Substitutions in a nanobody against a bacterial four helix bundle protein

Target sequence: MKIQSHRDLNVWQESMDLVEKVYLIVKNFPKEELYGLTSQIKRSAISVPSNIAEGAGRKSNLEWMRFLYISLGSLSELETQLELGVRLKFMDDEVILFEQIKYIRNMLSRLIESLNRKND

Starting nanobody (VHH): QLQLVESGGGLVQAGGSLRLSCTASGRLFDGGWFRQGPGKEREFVALIFPRNGNAYYADSVKGRFTISRDNAKNTLYLQMNSLKSEDTAVYYCAAEYRDDDNSPTKIYWGKGTRVTVSS

Structure prediction before any mutation:
């Protein structure tokens, strides 16, 4: 039995932990946001590790980079939505959470750059 | 609820080293270090992630500082080597804590410990 293991990727593991934190944070958002900002934040958060895993299952470096770019975009969307949550007073300024997002972004960017160099 | 006590700050010459400690009053301890220099805003220094022990550093300290954790002592460490005058700041320990699996994480801060790097 052969298993393609995105689970060994540090960036995937950290992104999964991020989703768990985000789900707990939005529990305290106003109920009127359930299908608004709360829903958008959850979707963006899930998309990050989901696209990392999808890309890791592909054999092509070009396809892998494509999914990593999708994850990077979703991470930026999530960051913006969480900043809105802070500005709207739905959540506290979670400085450790935002630094974790920067860490994940750096890991994604470095992986993309590494794959791009190998295509040369 | 969670209390954080920093120690290990002091006066040191440029090029020197210091080790900061942050002891938590409770168990589950996810954390990092931030600092605030004279006339500056508080800035990120380092984080350690408890699940896998990975660390993340600000560019200004990468290669010089090392964050580590002793779970048995509920203590977070920052080893600071090759210190520069621009490292002069009050260093704050920060940690995430949840009362239970269904509670949101909250951030707790220590009082800070002063580090002065002289030329």
């Amino acid at each position: 039995m052969k298993i393609q293991s995105h689970r060994d990727l540090n960036v995937w593991q950290e992104s999964m932990d991020l989703v768990e934190k985000v789900y707990l944070i939005v529990k305290n958002f106003p109920k009127e946001e359930l299908y608004g900002l709360t829903s958008q934040i959850k979707r963006s958060a899930i998309s990050v590790p989901s696209n990392i895993a999808e890309g890791a299952g592909r054999k092509s470096n070009l396809e892998w980079m494509r999914f990593l770019y999708i994850s990077l975009g979703s991470l930026s969307e999530l960051e913006t939505q969480l900043e809105l949550g802070v500005r709207l007073k739905f959540m506290d300024d979670e400085v450790i959470l935002f630094e974790q997002i920067k860490y994940i972004r750096n890991m994604l960017s470095r992986l993309i750059e590494s794959l791009n160099r190998k295509n040369d | 609820q969670l209390q954080l006590v920093e120690s290990g700050g002091g006066l040191v010459q440029a090029g020197g080293s210091l080790r900061l400690s942050c002891t938590a009053s409770g168990r589950l301890f996810d954390g990092g270090w931030f600092r605030q220099g004279p006339g500056k805003e508080r800035e990120f220094v380092a984080l350690i992630f408890p699940r896998n022990g990975n660390a993340y550093y600000a560019d200004s300290v990468k290669g010089r500082f090392t964050i580590s954790r002793d779970n048995a002592k509920n203590t977070l460490y920052l080893q600071m080597n090759s210190l520069k005058s621009e490292d002069t700041a009050v260093y704050y320990c920060a940690a995430e804590y949840r009362d239970d699996d269904n509670s949101p994480t909250k951030i707790y801060w220590g009082k800070g410990t002063r580090v002065t790097v002289s030329s």

The site on this four helix bundle protein lay mainly along two helices. One presented the charged target residues Glu14, Asp17, Glu20 and Lys21, while the other offered a greasier surface around target Val95, Ile96 and Tyr103. All structures and binding effects here were computed, and none was measured. Numbering runs sequentially along each chain, with no antibody scheme, and residues belong to the binder unless marked as the target's. Each trial started from the best design so far, called the template.

Trial 1 was N52Y+Y56F. Asn52 had hydrogen bonded to target Glu14, while Tyr56 lay against target Lys102 and Tyr103 and hydrogen bonded to target Asn106. The variant was predicted to bind about as tightly as the template, which was kept. Both hydrogen bonds disappeared, but Phe56 preserved the packing, Tyr52 leaned on target Gln13, and Asn54 picked up target Glu14 and Tyr103. The gains may have offset the losses.

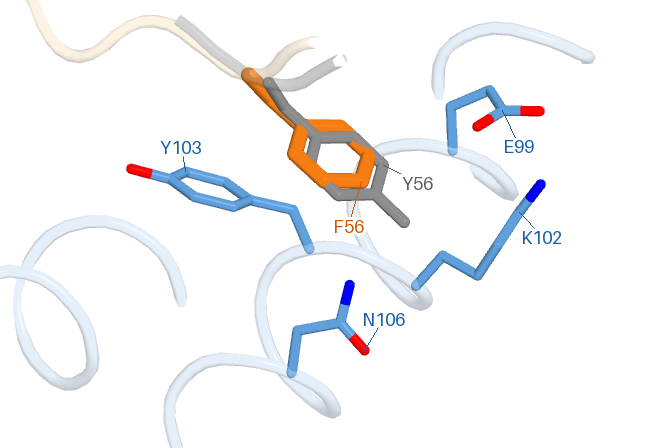
Y56F, with the old side chain gray, the new one orange, and target Glu99, Lys102, Tyr103 and Asn106 blue. Throughout, dashed lines are the polar contacts of just the one model drawn; the text goes by what most predictions agree on, which may be fewer bonds.

Trial 2 made N52T alone, again replacing the asparagine bonded to target Glu14. Predicted binding rose, and this variant became the template. Thr52 kept the hydrogen bond and also packed against target Gln13 and Glu14. Threonine carries a hydroxyl and a methyl on one short branch, which probably let it do both jobs.

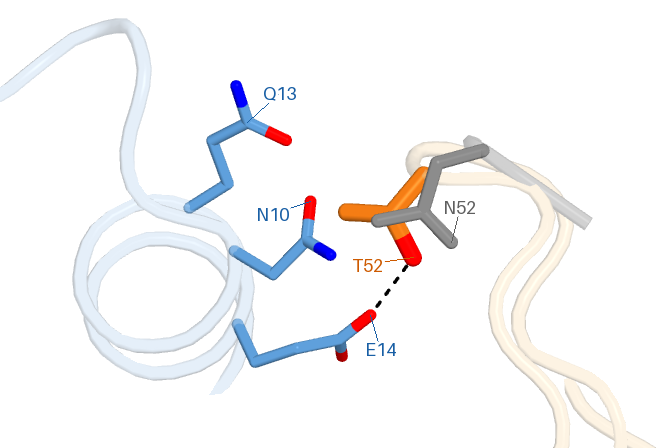
N52T beside target Asn10, Gln13 and Glu14.

Trial 3 was D30Y+Y56M. Asp30 had formed a salt bridge with target Lys21, and Tyr56 touched target Lys102, Tyr103 and Asn106. The pair was computed to be unfavorable for binding. Tyr30 hydrogen bonded to target Glu14 and Gln100 and rested on target Ile96, while Met56 kept the packing without the hydrogen bond. The new contacts apparently did not repay the loss of the salt bridge, the ring at 56, or both.

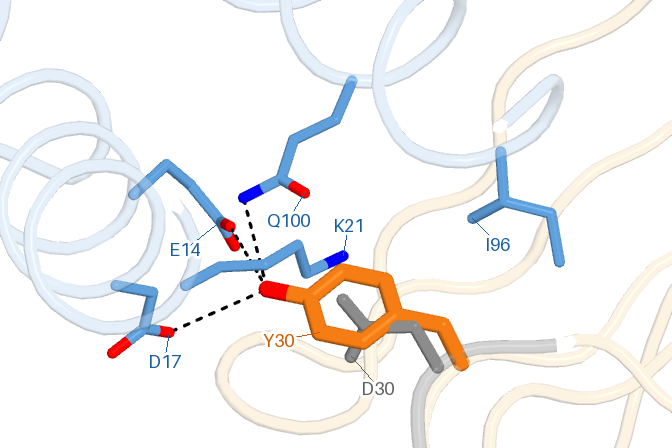
D30Y among target Glu14, Lys21, Ile96 and Gln100.

Trial 4, D30K+Y56V, changed the same salt-bridging aspartate and packed tyrosine. In the prediction, this variant performed far worse against the target than the template. It could not be placed reliably, so there were no new contacts to read. A lysine facing target Lys21 could be repelled, and valine has much less reach than tyrosine, but neither effect was isolated.

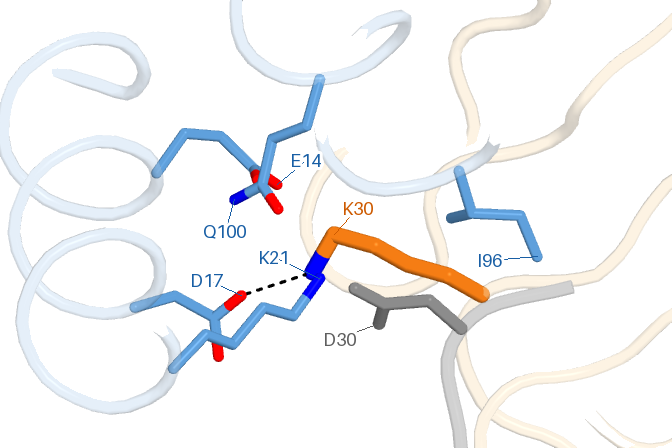
D30K with target Glu14, Asp17 and Lys21.

Trial 5 was L47Y+N54Q. Leu47 had sat against target Ile96 and Glu99, and Asn54 both touched and hydrogen bonded to target Tyr103. This variant's modelled binding was far weaker than the template's, and no trustworthy arrangement of the complex emerged. Both substitutions enlarged side chains already in contact, so crowding at either is a plausible cause.

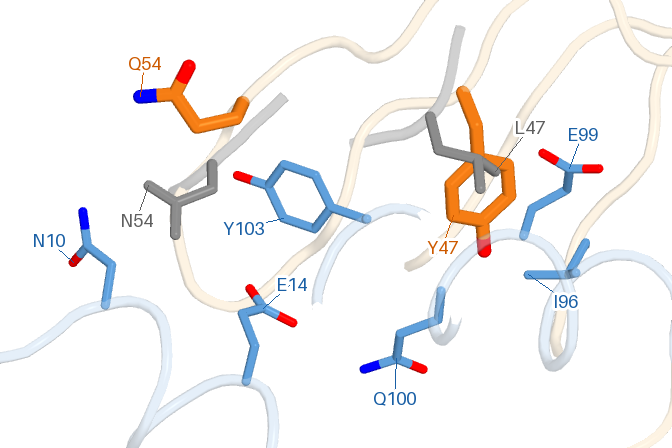
L47Y+N54Q with target Ile96, Glu99, Gln100 and Tyr103.

Trial 6, R51I, replaced an arginine that lay along target Asp17 and formed salt bridges with target Asp17 and Glu20. The computed verdict was that binding worsened. Ile51 still touched target Asp17 but could pair with neither acid, suggesting that the positive charge mattered on this acidic stretch.

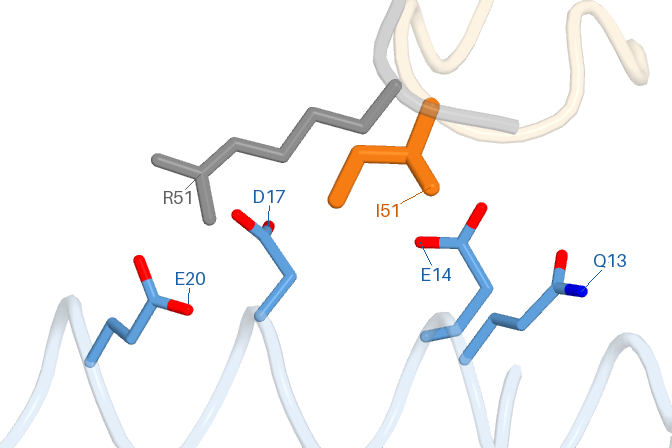
R51I near target Glu14, Asp17 and Glu20.

Trial 7 was P104S, at a proline that only grazed target Leu24 and Asn28. The complex was predicted to hold together about as tightly as before, and the template stayed. Ser104 just brushed target Asn28. With so little contact either way, there was probably little to gain or lose.

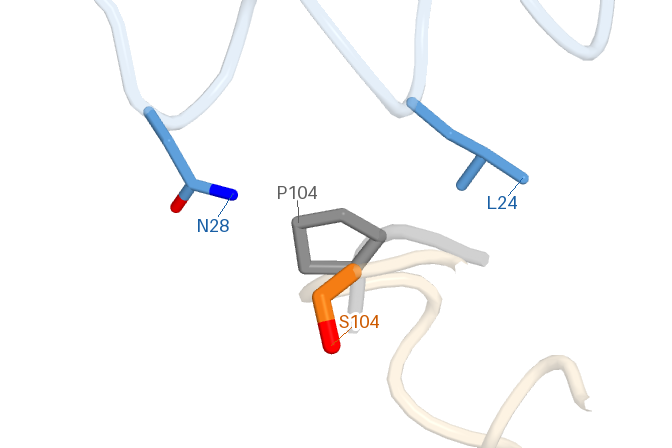
P104S with target Leu24 and Asn28.

Trial 8, N102V, changed an asparagine in marginal contact with target Lys27. Modelled binding dropped. Val102 made only glancing contact with target Leu24 and Lys27, and these contacts did not explain the decline.

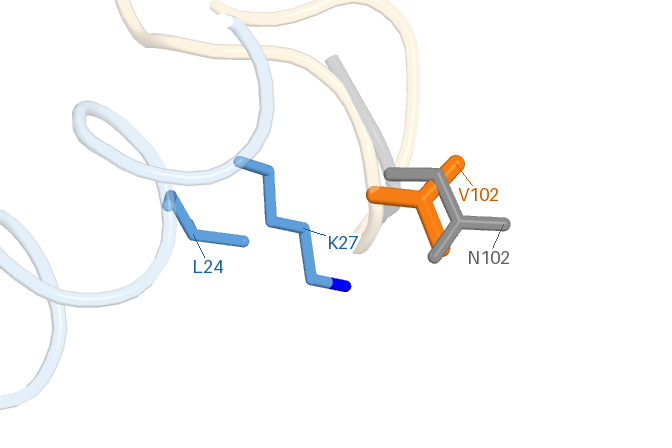
N102V near target Leu24 and Lys27.

Trial 9 was E96L. The binder's Glu96 had packed against target Lys21 and Ile96 and formed a salt bridge with that lysine. The substitution was predicted to be unfavorable. Leu96 touched both of the same residues but carried no charge, which points to the salt bridge as the valuable part of the contact.

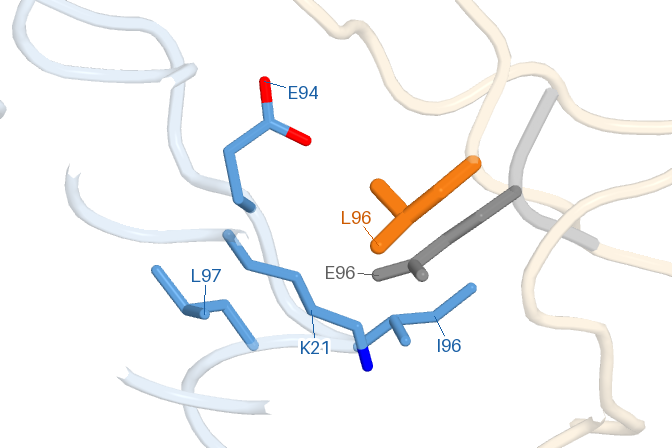
E96L among target Lys21, Glu94, Ile96 and Leu97.

Trial 10 was T52Q+P104Y. Thr52 had fitted against target Gln13 and Glu14, hydrogen bonding to the latter, while Pro104 skimmed target Leu24 and Asn28. The variant fared worse than the template in the prediction. Gln52 retained only target Gln13, Tyr104 found no lasting partner, and Arg98 came close to the like charge of target Lys21. Losing the hold on target Glu14 may have contributed, though the two substitutions were not separated.

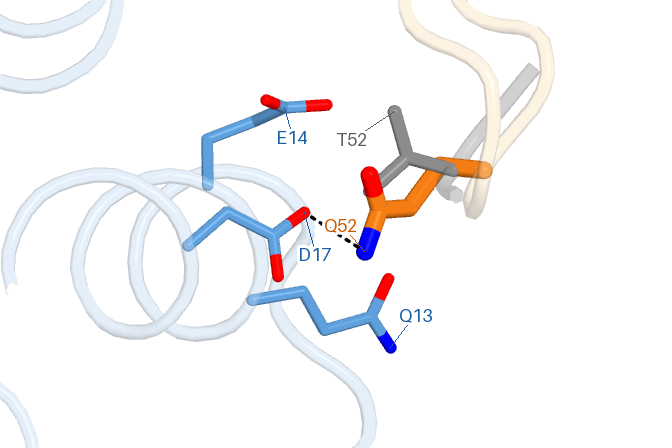
T52Q beside target Gln13, Glu14 and Asp17.

Trial 11, L47M, swapped the leucine resting on target Ile96 and Glu99. Binding for this variant was computed to be weaker than the template's. Met47 reached the same two residues, while Tyr56 lost its packing against target Lys102. A branched leucine may fit this spot better than a longer, more flexible chain.

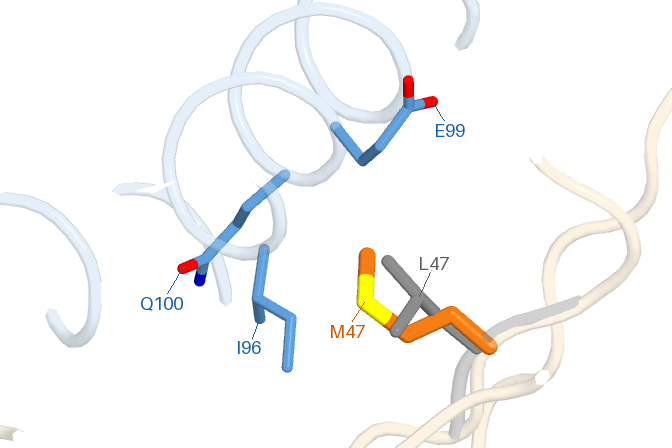
L47M with target Ile96, Glu99 and Gln100.

Trial 12 was N54G+P104S. Asn54 had packed and hydrogen bonded with target Tyr103, and Pro104 lay at the fringe of target Leu24 and Asn28. The predicted verdict was improved binding, and both substitutions entered the template. Gly54 scarcely met target Tyr103, Ser104 scarcely met target Leu24, and Arg98 left that leucine for a salt bridge with target Glu20. Since P104S alone had been neutral, N54G was the likelier contributor, perhaps because glycine let its loop settle more comfortably.

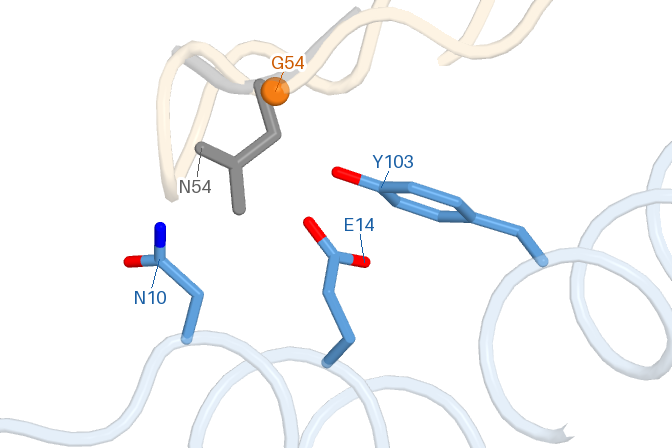
N54G near target Asn10, Glu14 and Tyr103.

Trial 13 was F49L+I107W. Phe49 had spanned both helices, touching target Glu14, Gln100 and Tyr103, while Ile107 lay on target Glu94 and Ile96. The variant was predicted to bind far less tightly than the template, and its position on the target was uncertain. Leucine may have left a gap, or tryptophan may have been too bulky, or both.

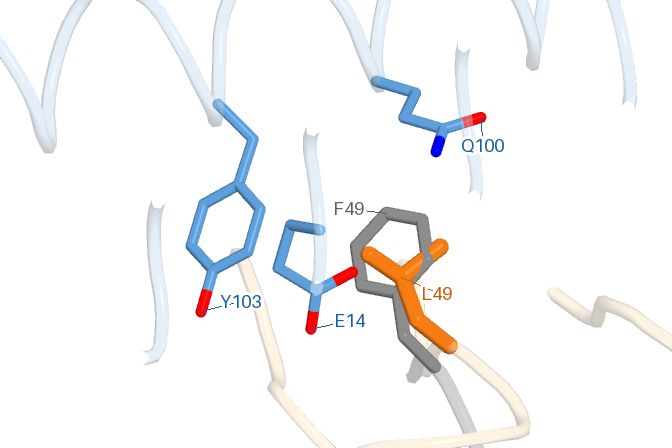
F49L among target Glu14, Gln100 and Tyr103.

Trial 14 was Y56M+E96Y. Tyr56 had rested on target Lys102 and Tyr103, and Glu96 touched target Ile96 while pairing with target Lys21. Predicted binding fell sharply. Both new side chains kept their packing partners, and Thr105 reached target Leu24, but the salt bridge was gone. That loss echoed E96L, although removing the ring at 56 may have added to the cost.

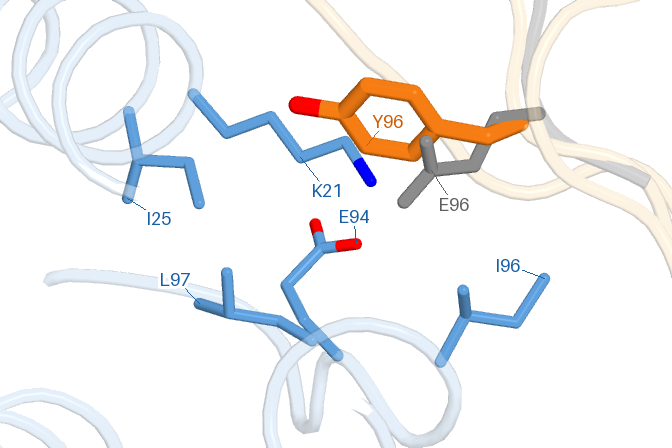
E96Y with target Lys21, Ile25, Glu94 and Ile96.

Trial 15 was G31M+E96L. Gly31 had no consistent contact with the target, while Glu96 had its salt bridge to target Lys21 and its packing against target Ile96. The combination was modelled as unfavorable for binding. Met31 found no partner either, and Leu96 merely rested against the lysine. Extra packing by Asp30, Arg98 and Thr105 apparently could not make up for the missing charge pair.

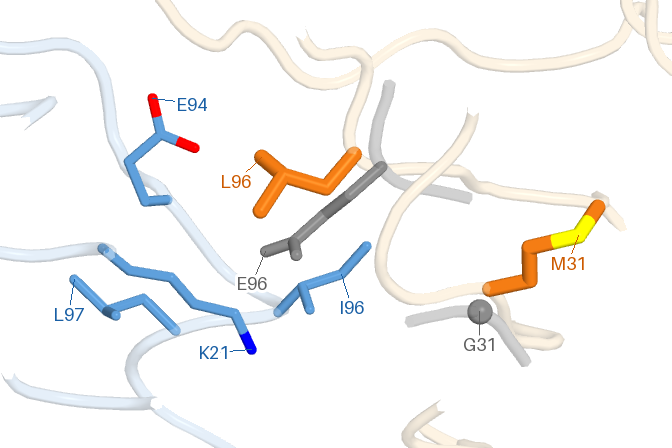
G31M+E96L with target Lys21, Glu94, Ile96 and Leu97.

Trial 16 was F29H+N102V, at two residues that had no stable target contact in this template. The variant performed better in the prediction and became the template. His29 hydrogen bonded to target Asp17, while Val102 remained unengaged. Arg51 gained packing and a salt bridge with target Glu14, though it also neared the positive target Lys21. Histidine offers ring nitrogens that phenylalanine lacks, and N102V alone had hurt an earlier template, so F29H was the more likely source of the gain, though it was never tried alone.

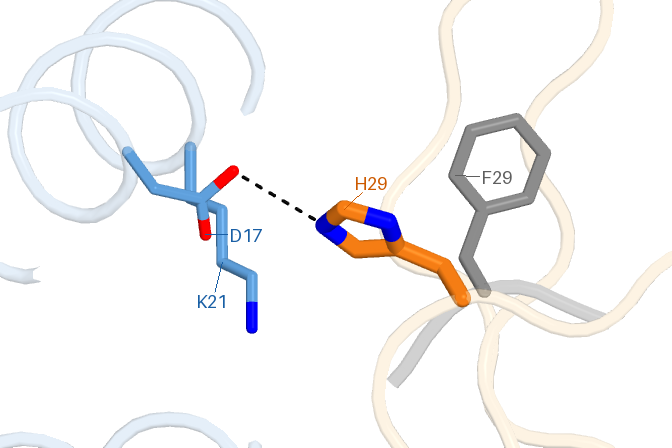
F29H beside target Asp17 and Lys21.

Trial 17, R51A, shortened the arginine that now formed salt bridges with target Glu14 and Asp17 while sitting near target Lys21. This variant's computed binding was weaker than the template's. Ala51 hardly reached target Gln13 and Glu14. The salt bridges and packing seemed to be worth more than any relief from repulsion by the lysine.

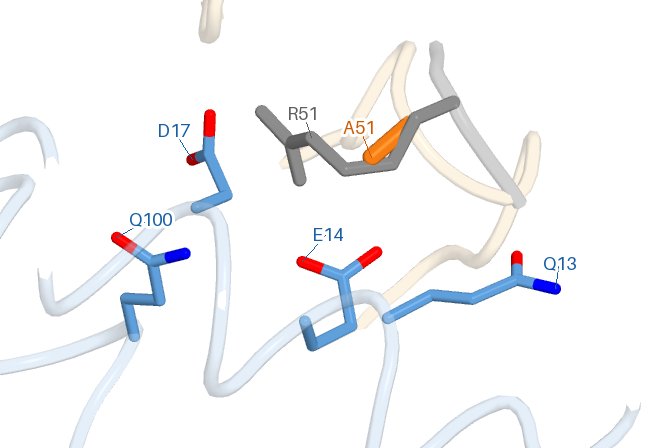
R51A near target Gln13, Glu14, Asp17 and Gln100.

Trial 18 was R98Y. Arg98 had paired with target Asp17 and Glu20. The modelled verdict was worsened binding. Tyr98 lay against target Leu24 instead, and Arg51 traded target Glu14 for target Glu20. As at position 51, neutral packing appeared to be a poor exchange for a positive charge beside these acids.

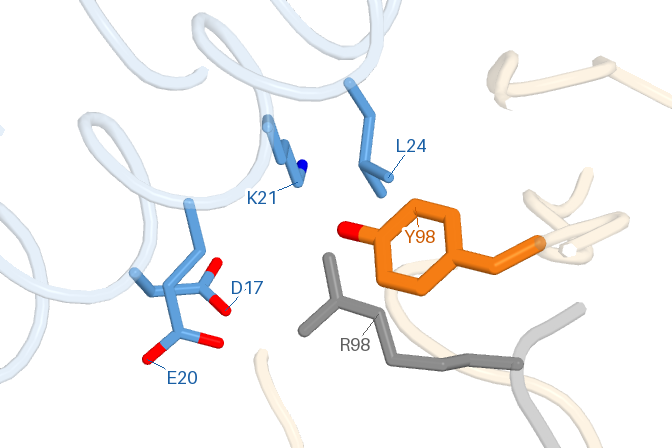
R98Y with target Asp17, Glu20, Lys21 and Leu24.

The best design was the one from trial 16, carrying F29H+N52T+N54G+N102V+P104S. It was predicted to bind far better than the starting nanobody, and its interface was modelled with confidence.

Final sequence: QLQLVESGGGLVQAGGSLRLSCTASGRLHDGGWFRQGPGKEREFVALIFPRTGGAYYADSVKGRFTISRDNAKNTLYLQMNSLKSEDTAVYYCAAEYRDDDVSSTKIYWGKGTRVTVSS

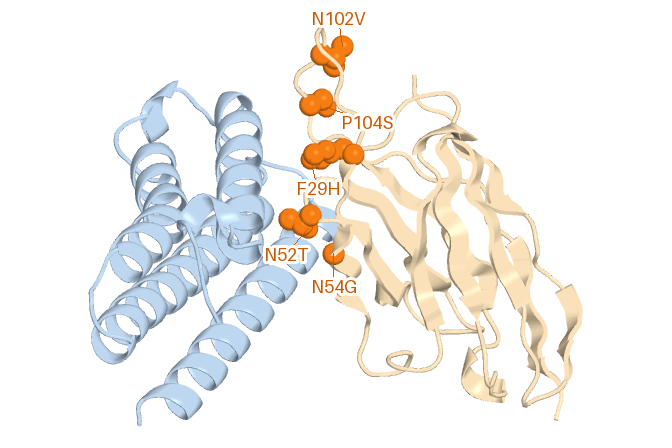
The whole final complex, with the target pale blue, the binder pale orange, and side chains that differ from the start as orange spheres.

Overall, the predictions favored a binder that matched the charges on the target's polar helix. That meant arginines at 51 and 98 for target Glu14, Asp17 and Glu20, and glutamate at 96 for target Lys21. Asp30 paired with the same lysine, although it was only changed alongside Tyr56. Hydrogen bonds completed this side, from a compact Thr52 to target Glu14 and from His29 to target Asp17.

On the other helix, the favored design kept its original hydrophobic and aromatic side chains. Phe34, Leu47, Ile107 and Trp109 covered the patch at target Val95 and Ile96, Phe44 met target Glu99, and Phe49 and Tyr56 lay against target Tyr103, with glycine nearby at 54. Of these, positions 34, 44 and 109 were never varied, so their value was inferred from contacts alone.

The predictions argued against trading a salt bridge for neutral packing, and against even a mild change of shape at Leu47. Reversing the charge at 30, shrinking Phe49 and putting large rings at 47 or 107 also looked best avoided, though each was seen only together with a second substitution.